Researcher: What is the target, and where does the binder sit on it?

Modeller: The target is Peptidase P60 from Hyphomicrobiales. The site spans loops, strands and helices, and mixes tryptophans with arginines and other polar residues. A minibinder of 92 residues lies against it, mainly through its second helix.

Researcher: The target sequence is: MVRPSSDEVFRAAIVAEARGWIGTPYRHQASLKGIGADCIGLVRGVWRAFHGEDPEPLPAYSGDWAETTGEETLLDAAHRHFTAVPVAAMRPGDVLVFRWRPSLPAKHCGFLVEPERLLHAYQSAGVVAEGWLAPQWRARIAGVFCLPGRA

The starting binder is: QSDERIIRLLERLIELLQRFYDAAYKYVRRKSNNPEAQKIIEEMEELYDAIIDAINEIIYQLMKKERRRRRKRGEDDDDDDDEDEEDEAAHQ

A model of the two together, with the target as the first chain:
């Protein structure tokens, strides 16, 4: 019997946990499976499933938090808690961080759940849902991040 | 074949929508001092993204359908018959 590596097992667990959030209604600043999540809330929720607590305390923020300051708050947090990997090396289980325009800070994120499938929460969809990582989404990738295992 | 033509038309539609929105965005951000225009262009971005996502989902489903049809015609060595759509898509 061929055994998957511990990395492959962990990544499969990340994908399975993230897919458990499908159908969670979109709600700003929420992170409760089945009840409410925004894009960051989905990633926080999956993180908690493996680490037991949020990666860092979240300050209160408005719906336009990144746009008004111009700061890379999301991307900086991703660098503090995740391991950045090259886009060409992205694998299922990785967190994708998106920027709508090159001149704007990154403000969206989700999980790669299959080589061409993105799972994320966004307001226009109204729920956590899985969809095609289409060329338009690929073009917006600002960073790819590996979720660390415990300890 | 006919699905491939539809896919190409939808891809062209996406390209034109992107060009239109990019031109509108640049004009408003470069030339407008009006805070309402700035807010409207931001609200339009959300709608534009939703439309692009909807079109891309149609493209994705057509691509999957074409792969299944090729397999049934024997043009593809993959014998995996994926006719059960209940696992991936909403019914109706």
């Amino acid at each position: 019997m061929v055994r998957p590596s511990s990395d492959e097992v962990f990544r499969a667990a990340i994908v399975a946990e993230a897919r458990g959030w499908i159908g969670t209604p979109y709600r700003h600043q929420a992170s409760l499976k089945g009840i409410g999540a925004d894009c960051i809330g989905l990633v926080r929720g999956v993180w908690r499933a493996f680490h037991g607590e949020d990666p860092e305390p979240l300050p209160a923020y408005s719906g336009d938090w990144a746009e008004t300051t111009g700061e890379e708050t999301l991307l900086d947090a991703a660098h503090r808690h995740f391991t950045a990997v090259p886009v060409a090396a992205m694998r299922p289980g990785d967190v994708l961080v998106f920027r709508w325009r090159p001149s704007l800070p990154a403000k969206h994120c989700g999980f790669l759940v299959e080589p061409e499938r993105l799972l994320h929460a966004y307001q226009s969809a109204g729920v956590v849902a899985e969809g095609w990582l289409a060329p338009q989404w690929r073009a917006r990738i600002a960073g790819v991040f590996c979720l660390p295992g415990r300890a | 074949q006919s699905d491939e033509r539809i896919i190409r038309l939808l891809e062209r539609l996406i390209e034109l929508l992107q060009r239109f929105y990019d031109a509108a965005y640049k004009y408003v951000r470069r030339k407008s001092n009006n805070p309402e225009a700035q807010k409207i262009i931001e609200e339009m971005e959300e709608l534009y993204d939703a439309i692009i996502d909807a079109i891309n989902e149609i493209i994705y489903q057509l691509m999957k359908k074409e792969r299944r049809r090729r397999r049934k015609r024997g043009e593809d060595d993959d014998d995996d018959d994926d006719e059960d759509e209940e696992d991936e898509a909403a019914h109706q």

What kind of evidence do we have?

Modeller: Every structure and every shift in binding here is a computed prediction, with nothing measured. Each variant is compared with the working design, meaning the best one so far.

Researcher: Binder Asp53, in helix 2, hydrogen-bonds to target Tyr122 and Trp137 and rests against that tryptophan. What does D53F do?

Modeller: Predicted binding stays about level, so it is not kept. Phe53 lies against target His120, Tyr122, Glu130, Gly131 and Trp137. Binder Ala50 also meets target Tyr122, and binder Glu57 hydrogen-bonds to the backbone of target Trp132. The new contacts may simply offset the lost hydrogen bonds.

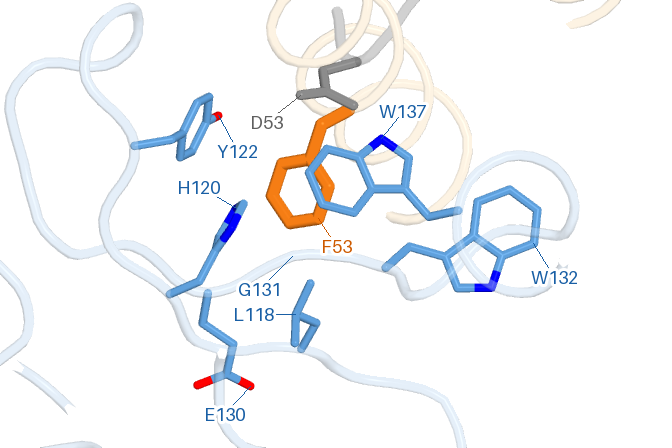
D53F is shown with the old side chain gray, the new one orange and target residues blue, including His120, Tyr122 and Trp137. Each close-up shows one of several predicted models, with close polar atoms joined by dashes; the text goes by what most predictions agree on, which may be fewer bonds.

Researcher: How about D81E, at a binder loop residue with no lasting target contact?

Modeller: It is expected to make little difference. Glu81 keeps the charge and likewise finds no partner, and Asp81 stays.

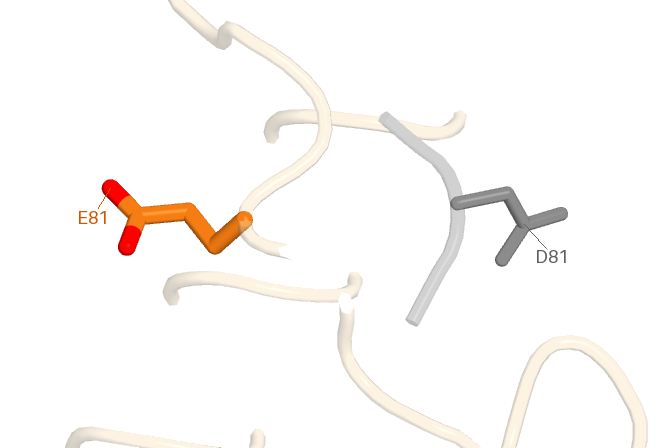
D81E is shown with the old binder laid onto the new pose and no target residue close enough to draw.

Researcher: Take D49S, I52V and I59L together, all in helix 2. Binder Asp49 touches and hydrogen-bonds to target Trp100 and forms a salt bridge with target Arg140. Binder Ile52 and Ile59 rest on target Gln136 and Trp132, respectively.

Modeller: Modelled binding is about unchanged, and the set is dropped. Ser49 keeps only the packing on Trp100, Val52 still meets Gln136, and Leu59 just grazes Trp132. Binder Glu57 gains a hydrogen bond to the target's Trp132 backbone, which may compensate.

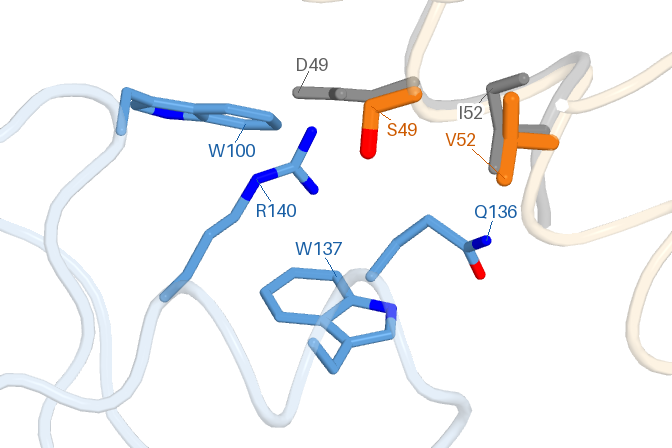
D49S and I52V are shown with target Trp100, Gln136, Trp137 and Arg140.

Researcher: Binder Ala54, also in helix 2, makes no consistent contact with the target. What happens with A54P?

Modeller: It is predicted to boost binding greatly, and it enters the working design. Pro54 has no stable target contact either, but binder Tyr21 now packs against target Trp100, and binder Glu57 bonds to the backbone of target Trp132. Proline lacks a backbone amide hydrogen and often bends a helix, so it may change how its neighbours meet the site. The Glu57 bond alone seems insufficient, since it also appears in variants with no gain.

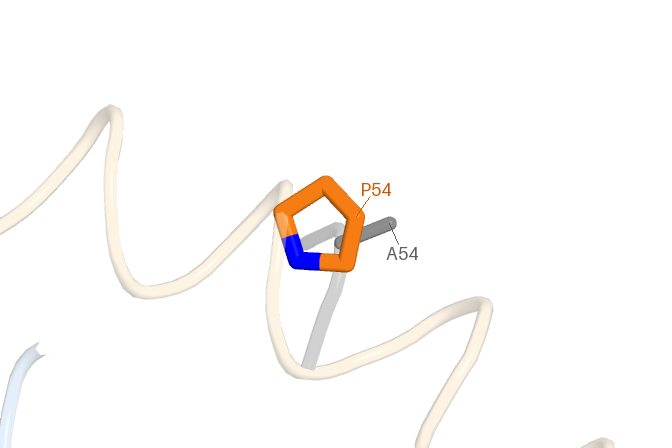
A54P is shown, with no target residue near enough to draw.

Researcher: With Pro54 in place, binder Asp53 hydrogen-bonds to target Trp137. What about D53H?

Modeller: That is expected to hurt badly, so Asp53 stays. His53 loses the bond and only brushes target Gly131. Phenylalanine loses it too but offers broad packing in exchange, so this position may need one or the other. The comparison is imperfect, because the phenylalanine variant lacks Pro54.

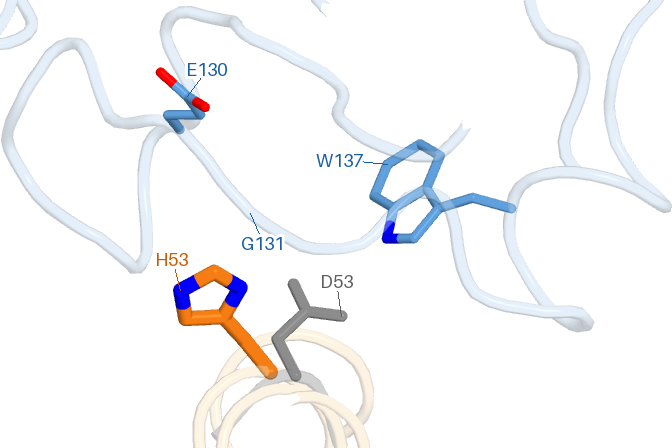
D53H is shown with target Glu130, Gly131 and Trp137.

Researcher: Consider E11F, E46L and H91A. Binder Glu11 in helix 1 and His91 in a loop have no regular partners, while Glu46 in helix 2 skims target Tyr122, Gln123 and Ser124.

Modeller: The trio is predicted to be roughly neutral and is not adopted. Phe11 reaches target Trp132, and Leu46 settles against the residues that glutamate only skims. However, binder Tyr21, Tyr48 and Asp49 lose their packing on target Trp100, so gains in one place may cancel losses in another.

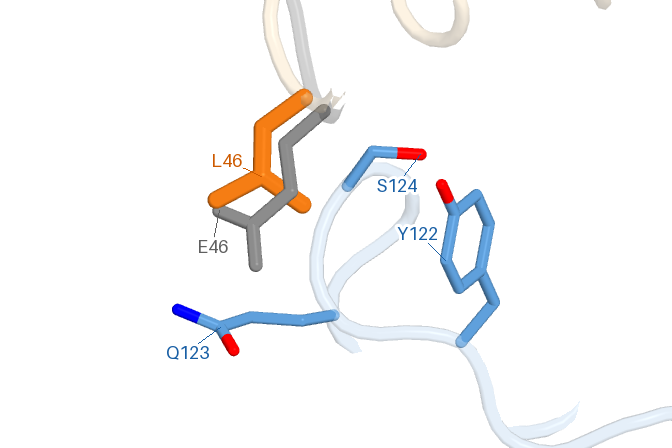
E46L is shown with target Tyr122, Gln123 and Ser124.

Researcher: And E46L alone, replacing that same lightly touching glutamate?

Modeller: Again, computed binding hardly moves, and Glu46 remains. Leu46 packs as before and binder Glu45 gains a salt bridge to target Lys107, but the same packing on target Trp100 disappears. The leucine therefore seems enough to cause that trade.

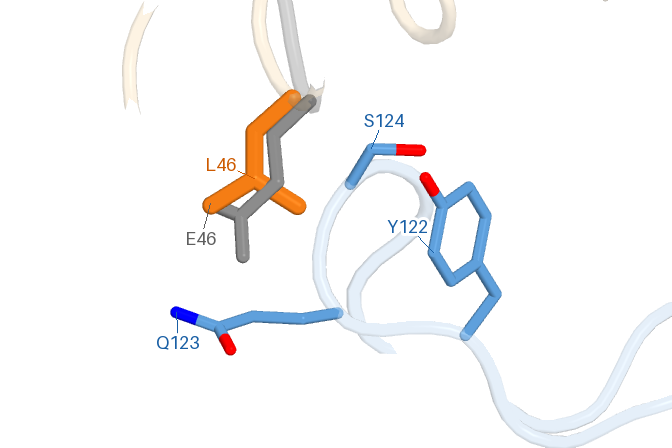
The single substitution E46L is shown beside target Tyr122, Gln123 and Ser124.

Researcher: What of Y25F, E46A and Y60L? Binder Tyr25 in helix 1 leans on target Arg101, and Glu46 has its light contacts. Binder Tyr60 in helix 2 lies against target Glu116, Arg117 and Trp132.

Modeller: Together they are predicted to diminish binding sharply, and none is kept. Phe25 still meets Arg101, and Ala46 grazes target Tyr122 and Ser124. Leu60 retains only Trp132, and binder Glu57 loses a salt bridge to target Arg117. Removing the broad ring at position 60 is a plausible cause, though this variant does not isolate it.

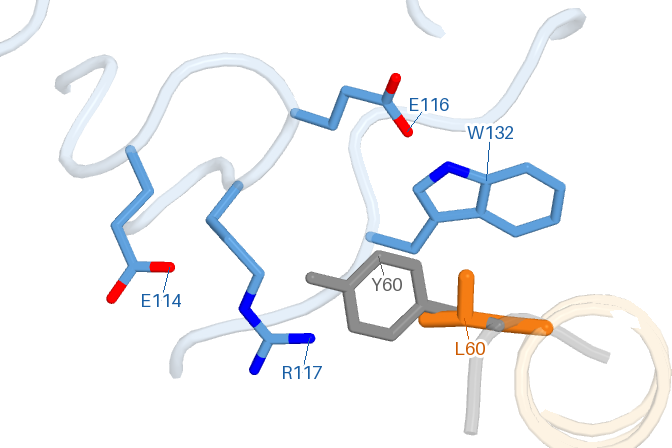
Y60L is shown with target Glu114, Glu116, Arg117 and Trp132.

Researcher: What does H91A do by itself, given that this binder loop histidine has no persistent contact?

Modeller: It is expected neither to help nor to hurt. Ala91 is just as unengaged, and the working design keeps histidine.

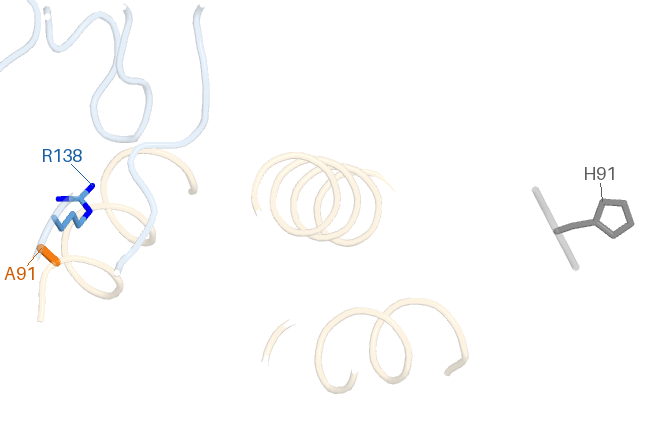
H91A is shown near target Arg138, with the old binder laid onto the new pose.

Researcher: Binder Tyr27 is in helix 1, without a stable target contact. How does Y27R fare?

Modeller: Predicted binding is much the same, so Tyr27 stays. Arg27 finds no target partner, which probably leaves its added charge with little to do.

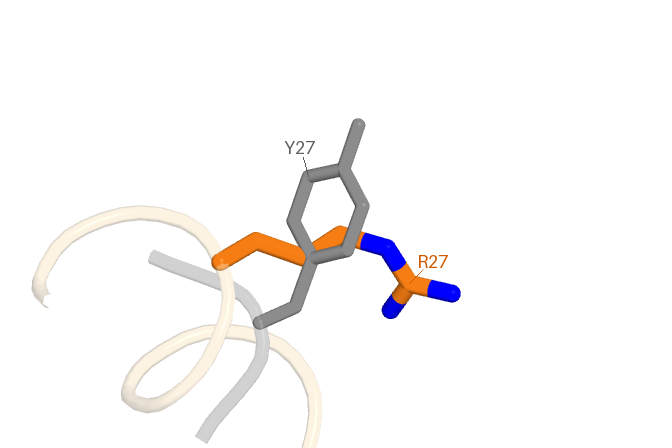
Y27R is shown, with no target residue within drawing range.

Researcher: Binder Glu45, in helix 2, touches target Trp100 and hydrogen-bonds to it. What about E45Y?

Modeller: No real change in binding is predicted, and it is not carried forward. Tyr45 packs against target Trp100 and Arg101 and hydrogen-bonds to the arginine. Meanwhile binder Tyr21 and Tyr48 lose their packing on Trp100, suggesting that these bulky rings compete for the same surface.

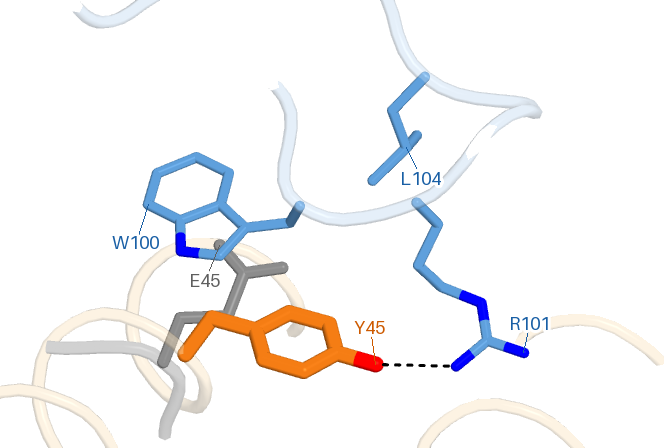
E45Y is shown with target Trp100, Arg101 and Leu104.

Researcher: And R67K, further along helix 2, where binder Arg67 currently has no dependable contact?

Modeller: Modelled binding holds about steady, and arginine stays. Lys67 keeps the charge without engaging the target. Binder Asp49 loses its packing on target Trp100, apparently at little cost.

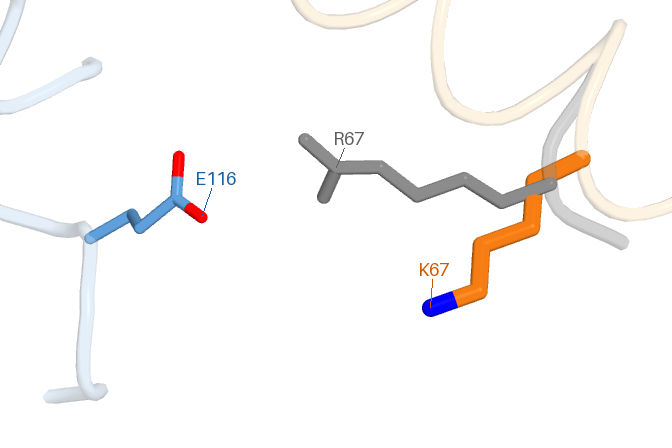
R67K is shown with target Glu116.

Researcher: Binder Asn56, in helix 2, sits against target Trp132 and Ala134 and hydrogen-bonds to target Gln136. What does N56M do?

Modeller: It is predicted to diminish binding severely and is discarded. The variant cannot be placed reliably on the target, so its contacts are unknown. Methionine is longer and lacks the amide, so I infer that this spot suits a compact side chain that can hydrogen-bond.

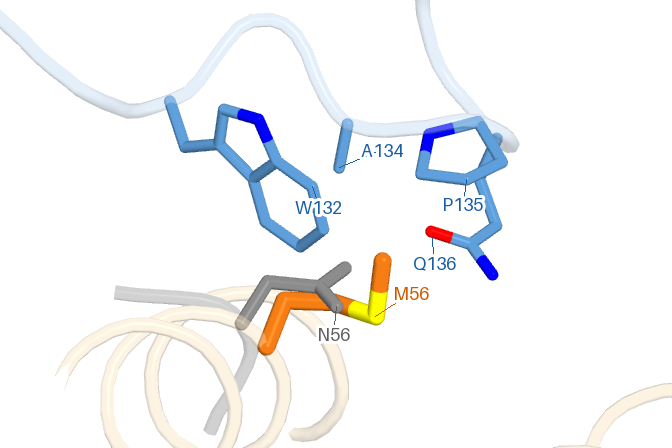
N56M is shown with the variant laid onto the earlier design's pose, beside target Trp132, Ala134, Pro135 and Gln136.

Researcher: Now take Y21V, E42D and E45H. Binder Tyr21 in helix 1 and Glu45 both touch and hydrogen-bond to target Trp100. Binder Glu42 in helix 2 forms a salt bridge with target Lys107.

Modeller: This combination is expected to help, and all three substitutions join the working design. Val21 rests on Trp100, while Asp42 has no lasting contact. His45 packs against target Trp100 and Arg101 and hydrogen-bonds to the latter. Binder Asp49 exchanges its packing on Trp100 for a hydrogen bond. A smaller residue at 21 may make room for a ring at 45, which would fit tyrosine making similar contacts there without a gain while Tyr21 is present. Still, no single substitution can take the credit.

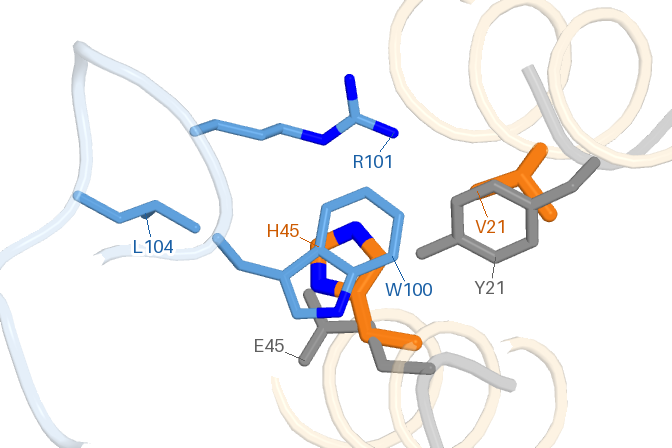
E45H and Y21V are shown with target Trp100, Arg101 and Leu104.

Researcher: With binder Val21 resting on target Trp100, what follows from V21I?

Modeller: The prediction is for similar binding, so valine remains. Ile21 only brushes target Trp100 and Arg101, while binder Asp49 regains packing on Trp100. These small shifts may balance out.

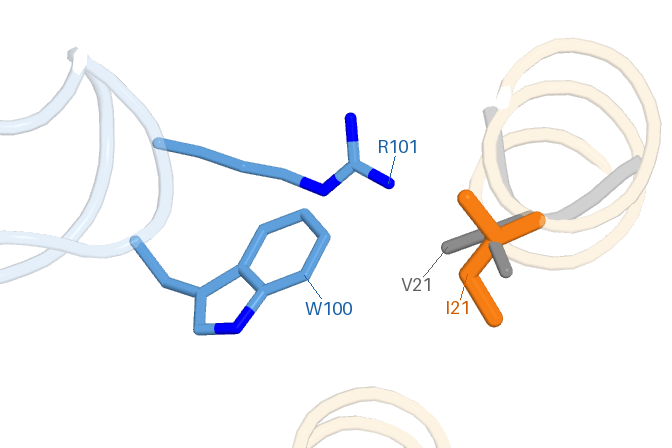
V21I is shown with target Trp100 and Arg101.

Researcher: How about H45V, E46S and E57Q, all in helix 2? Binder His45 contacts target Trp100 and Arg101, and Glu46 skims target Gln123 and Ser124. Binder Glu57 has its salt bridge to target Arg117 and its bond to the target's Trp132 backbone.

Modeller: They are expected to hurt a great deal and are not kept. Val45 retains only Trp100, Ser46 grazes target Tyr122 and Ser124, and Gln57 disengages. Binder Asp49 and Asp53 lose their hydrogen bonds to target Trp100 and Trp137, and binder Tyr60 leaves target Glu116. Binder Tyr25 does gain packing on target Leu104, and binder Asp42 a salt bridge to target Lys107. Losing the charge at 57 and the ring at 45 may unsettle the polar contacts along the helix, but the effects cannot be separated.

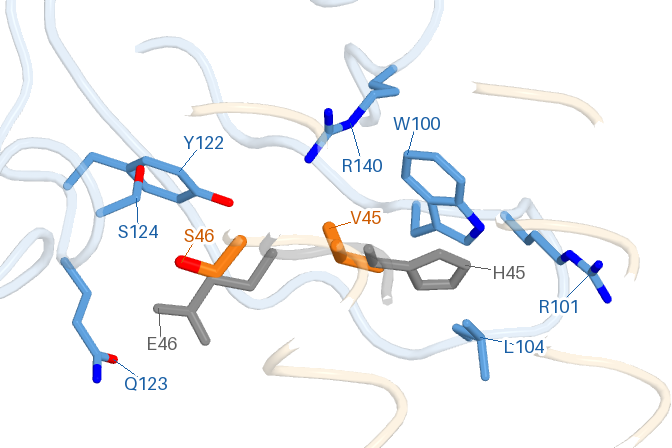
H45V and E46S are shown with target residues including Trp100, Arg101, Tyr122, Gln123 and Ser124.

Researcher: Binder Tyr60 spans target Glu116, Arg117 and Trp132. What happens with Y60I alone?

Modeller: It is predicted to diminish binding greatly, so Tyr60 stays. No trustworthy placement emerges from which to read contacts. Along with the earlier variant containing leucine here, this suggests that a branched aliphatic side chain cannot replace tyrosine's reach and flat ring.

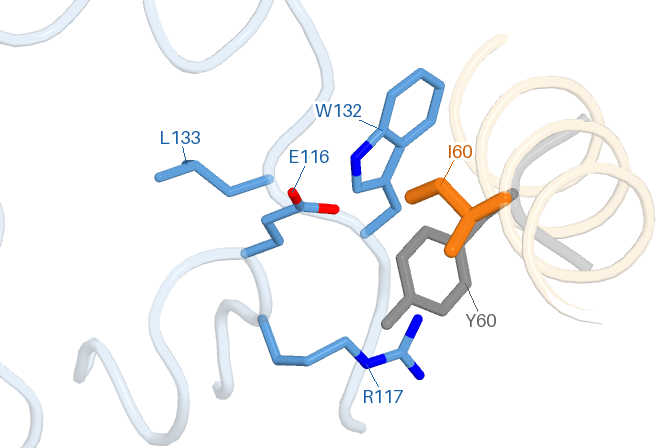
Y60I is shown with the variant laid onto the earlier design's pose, beside target Glu116, Arg117, Trp132 and Leu133.

Researcher: What about D80K, at a binder loop aspartate with no sustained target contact?

Modeller: Expected binding is essentially unaltered, and Asp80 stays. Lys80 has no target partner either, which probably explains why reversing the charge matters so little.

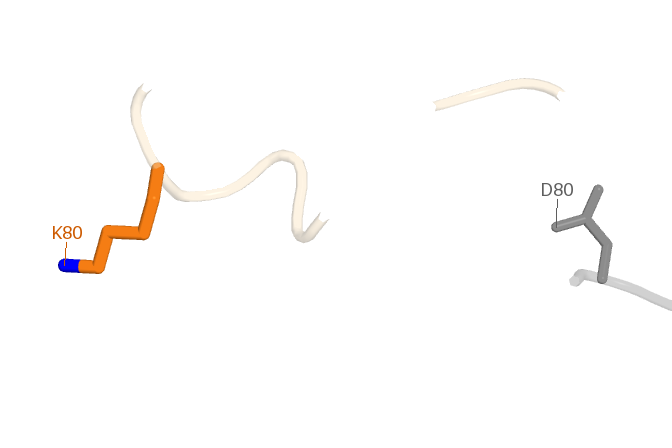
D80K is shown with the old binder laid onto the new pose and no target residue near enough to draw.

Researcher: Which design comes out best overall?

Modeller: The one carrying A54P, Y21V, E42D and E45H. Together these are predicted to boost binding greatly over the start, and the interface is modelled with confidence.

Its sequence is: QSDERIIRLLERLIELLQRFVDAAYKYVRRKSNNPEAQKIIDEMHELYDAIIDPINEIIYQLMKKERRRRRKRGEDDDDDDDEDEEDEAAHQ

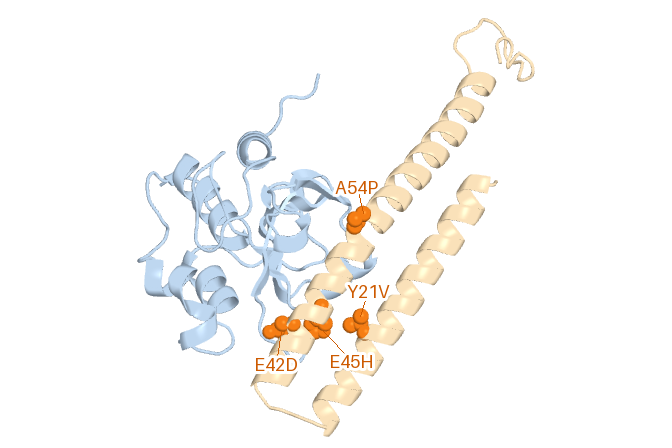
The whole final complex is shown with the target pale blue, the binder pale orange and side chains that differ from the start as orange spheres.

Researcher: So what does this target want from a binder?

Modeller: The predictions favor a helix that covers the target's tryptophans while pairing with the polar groups around them. At target Trp132, that means a compact amide at binder position 56, also bonding to target Gln136, and tyrosine at 60, with hydrophobic Ile59 and Met63 alongside. Binder Glu57 and Arg67 pair with target Arg117 and Glu116, and binder Ile14 and Ile52 cover Gln136. Binder Asp53 bonds to target Trp137, and proline is favored at 54, apparently for its effect on shape.

Around target Trp100 and Arg101, they favor a small hydrophobic residue at binder position 21 with histidine at 45, a pairing seen only with Asp42. Binder Asp22, Tyr25, Tyr48 and Asp49 complete that patch, with Asp49 also reaching target Arg140.

They argue against methionine at 56, aliphatic residues at 60, histidine at 53, and changing 45, 46 and 57 together to valine, serine and glutamine. The binder loop substitutions offer no predicted gain, and neither does extra packing that costs contact with target Trp100.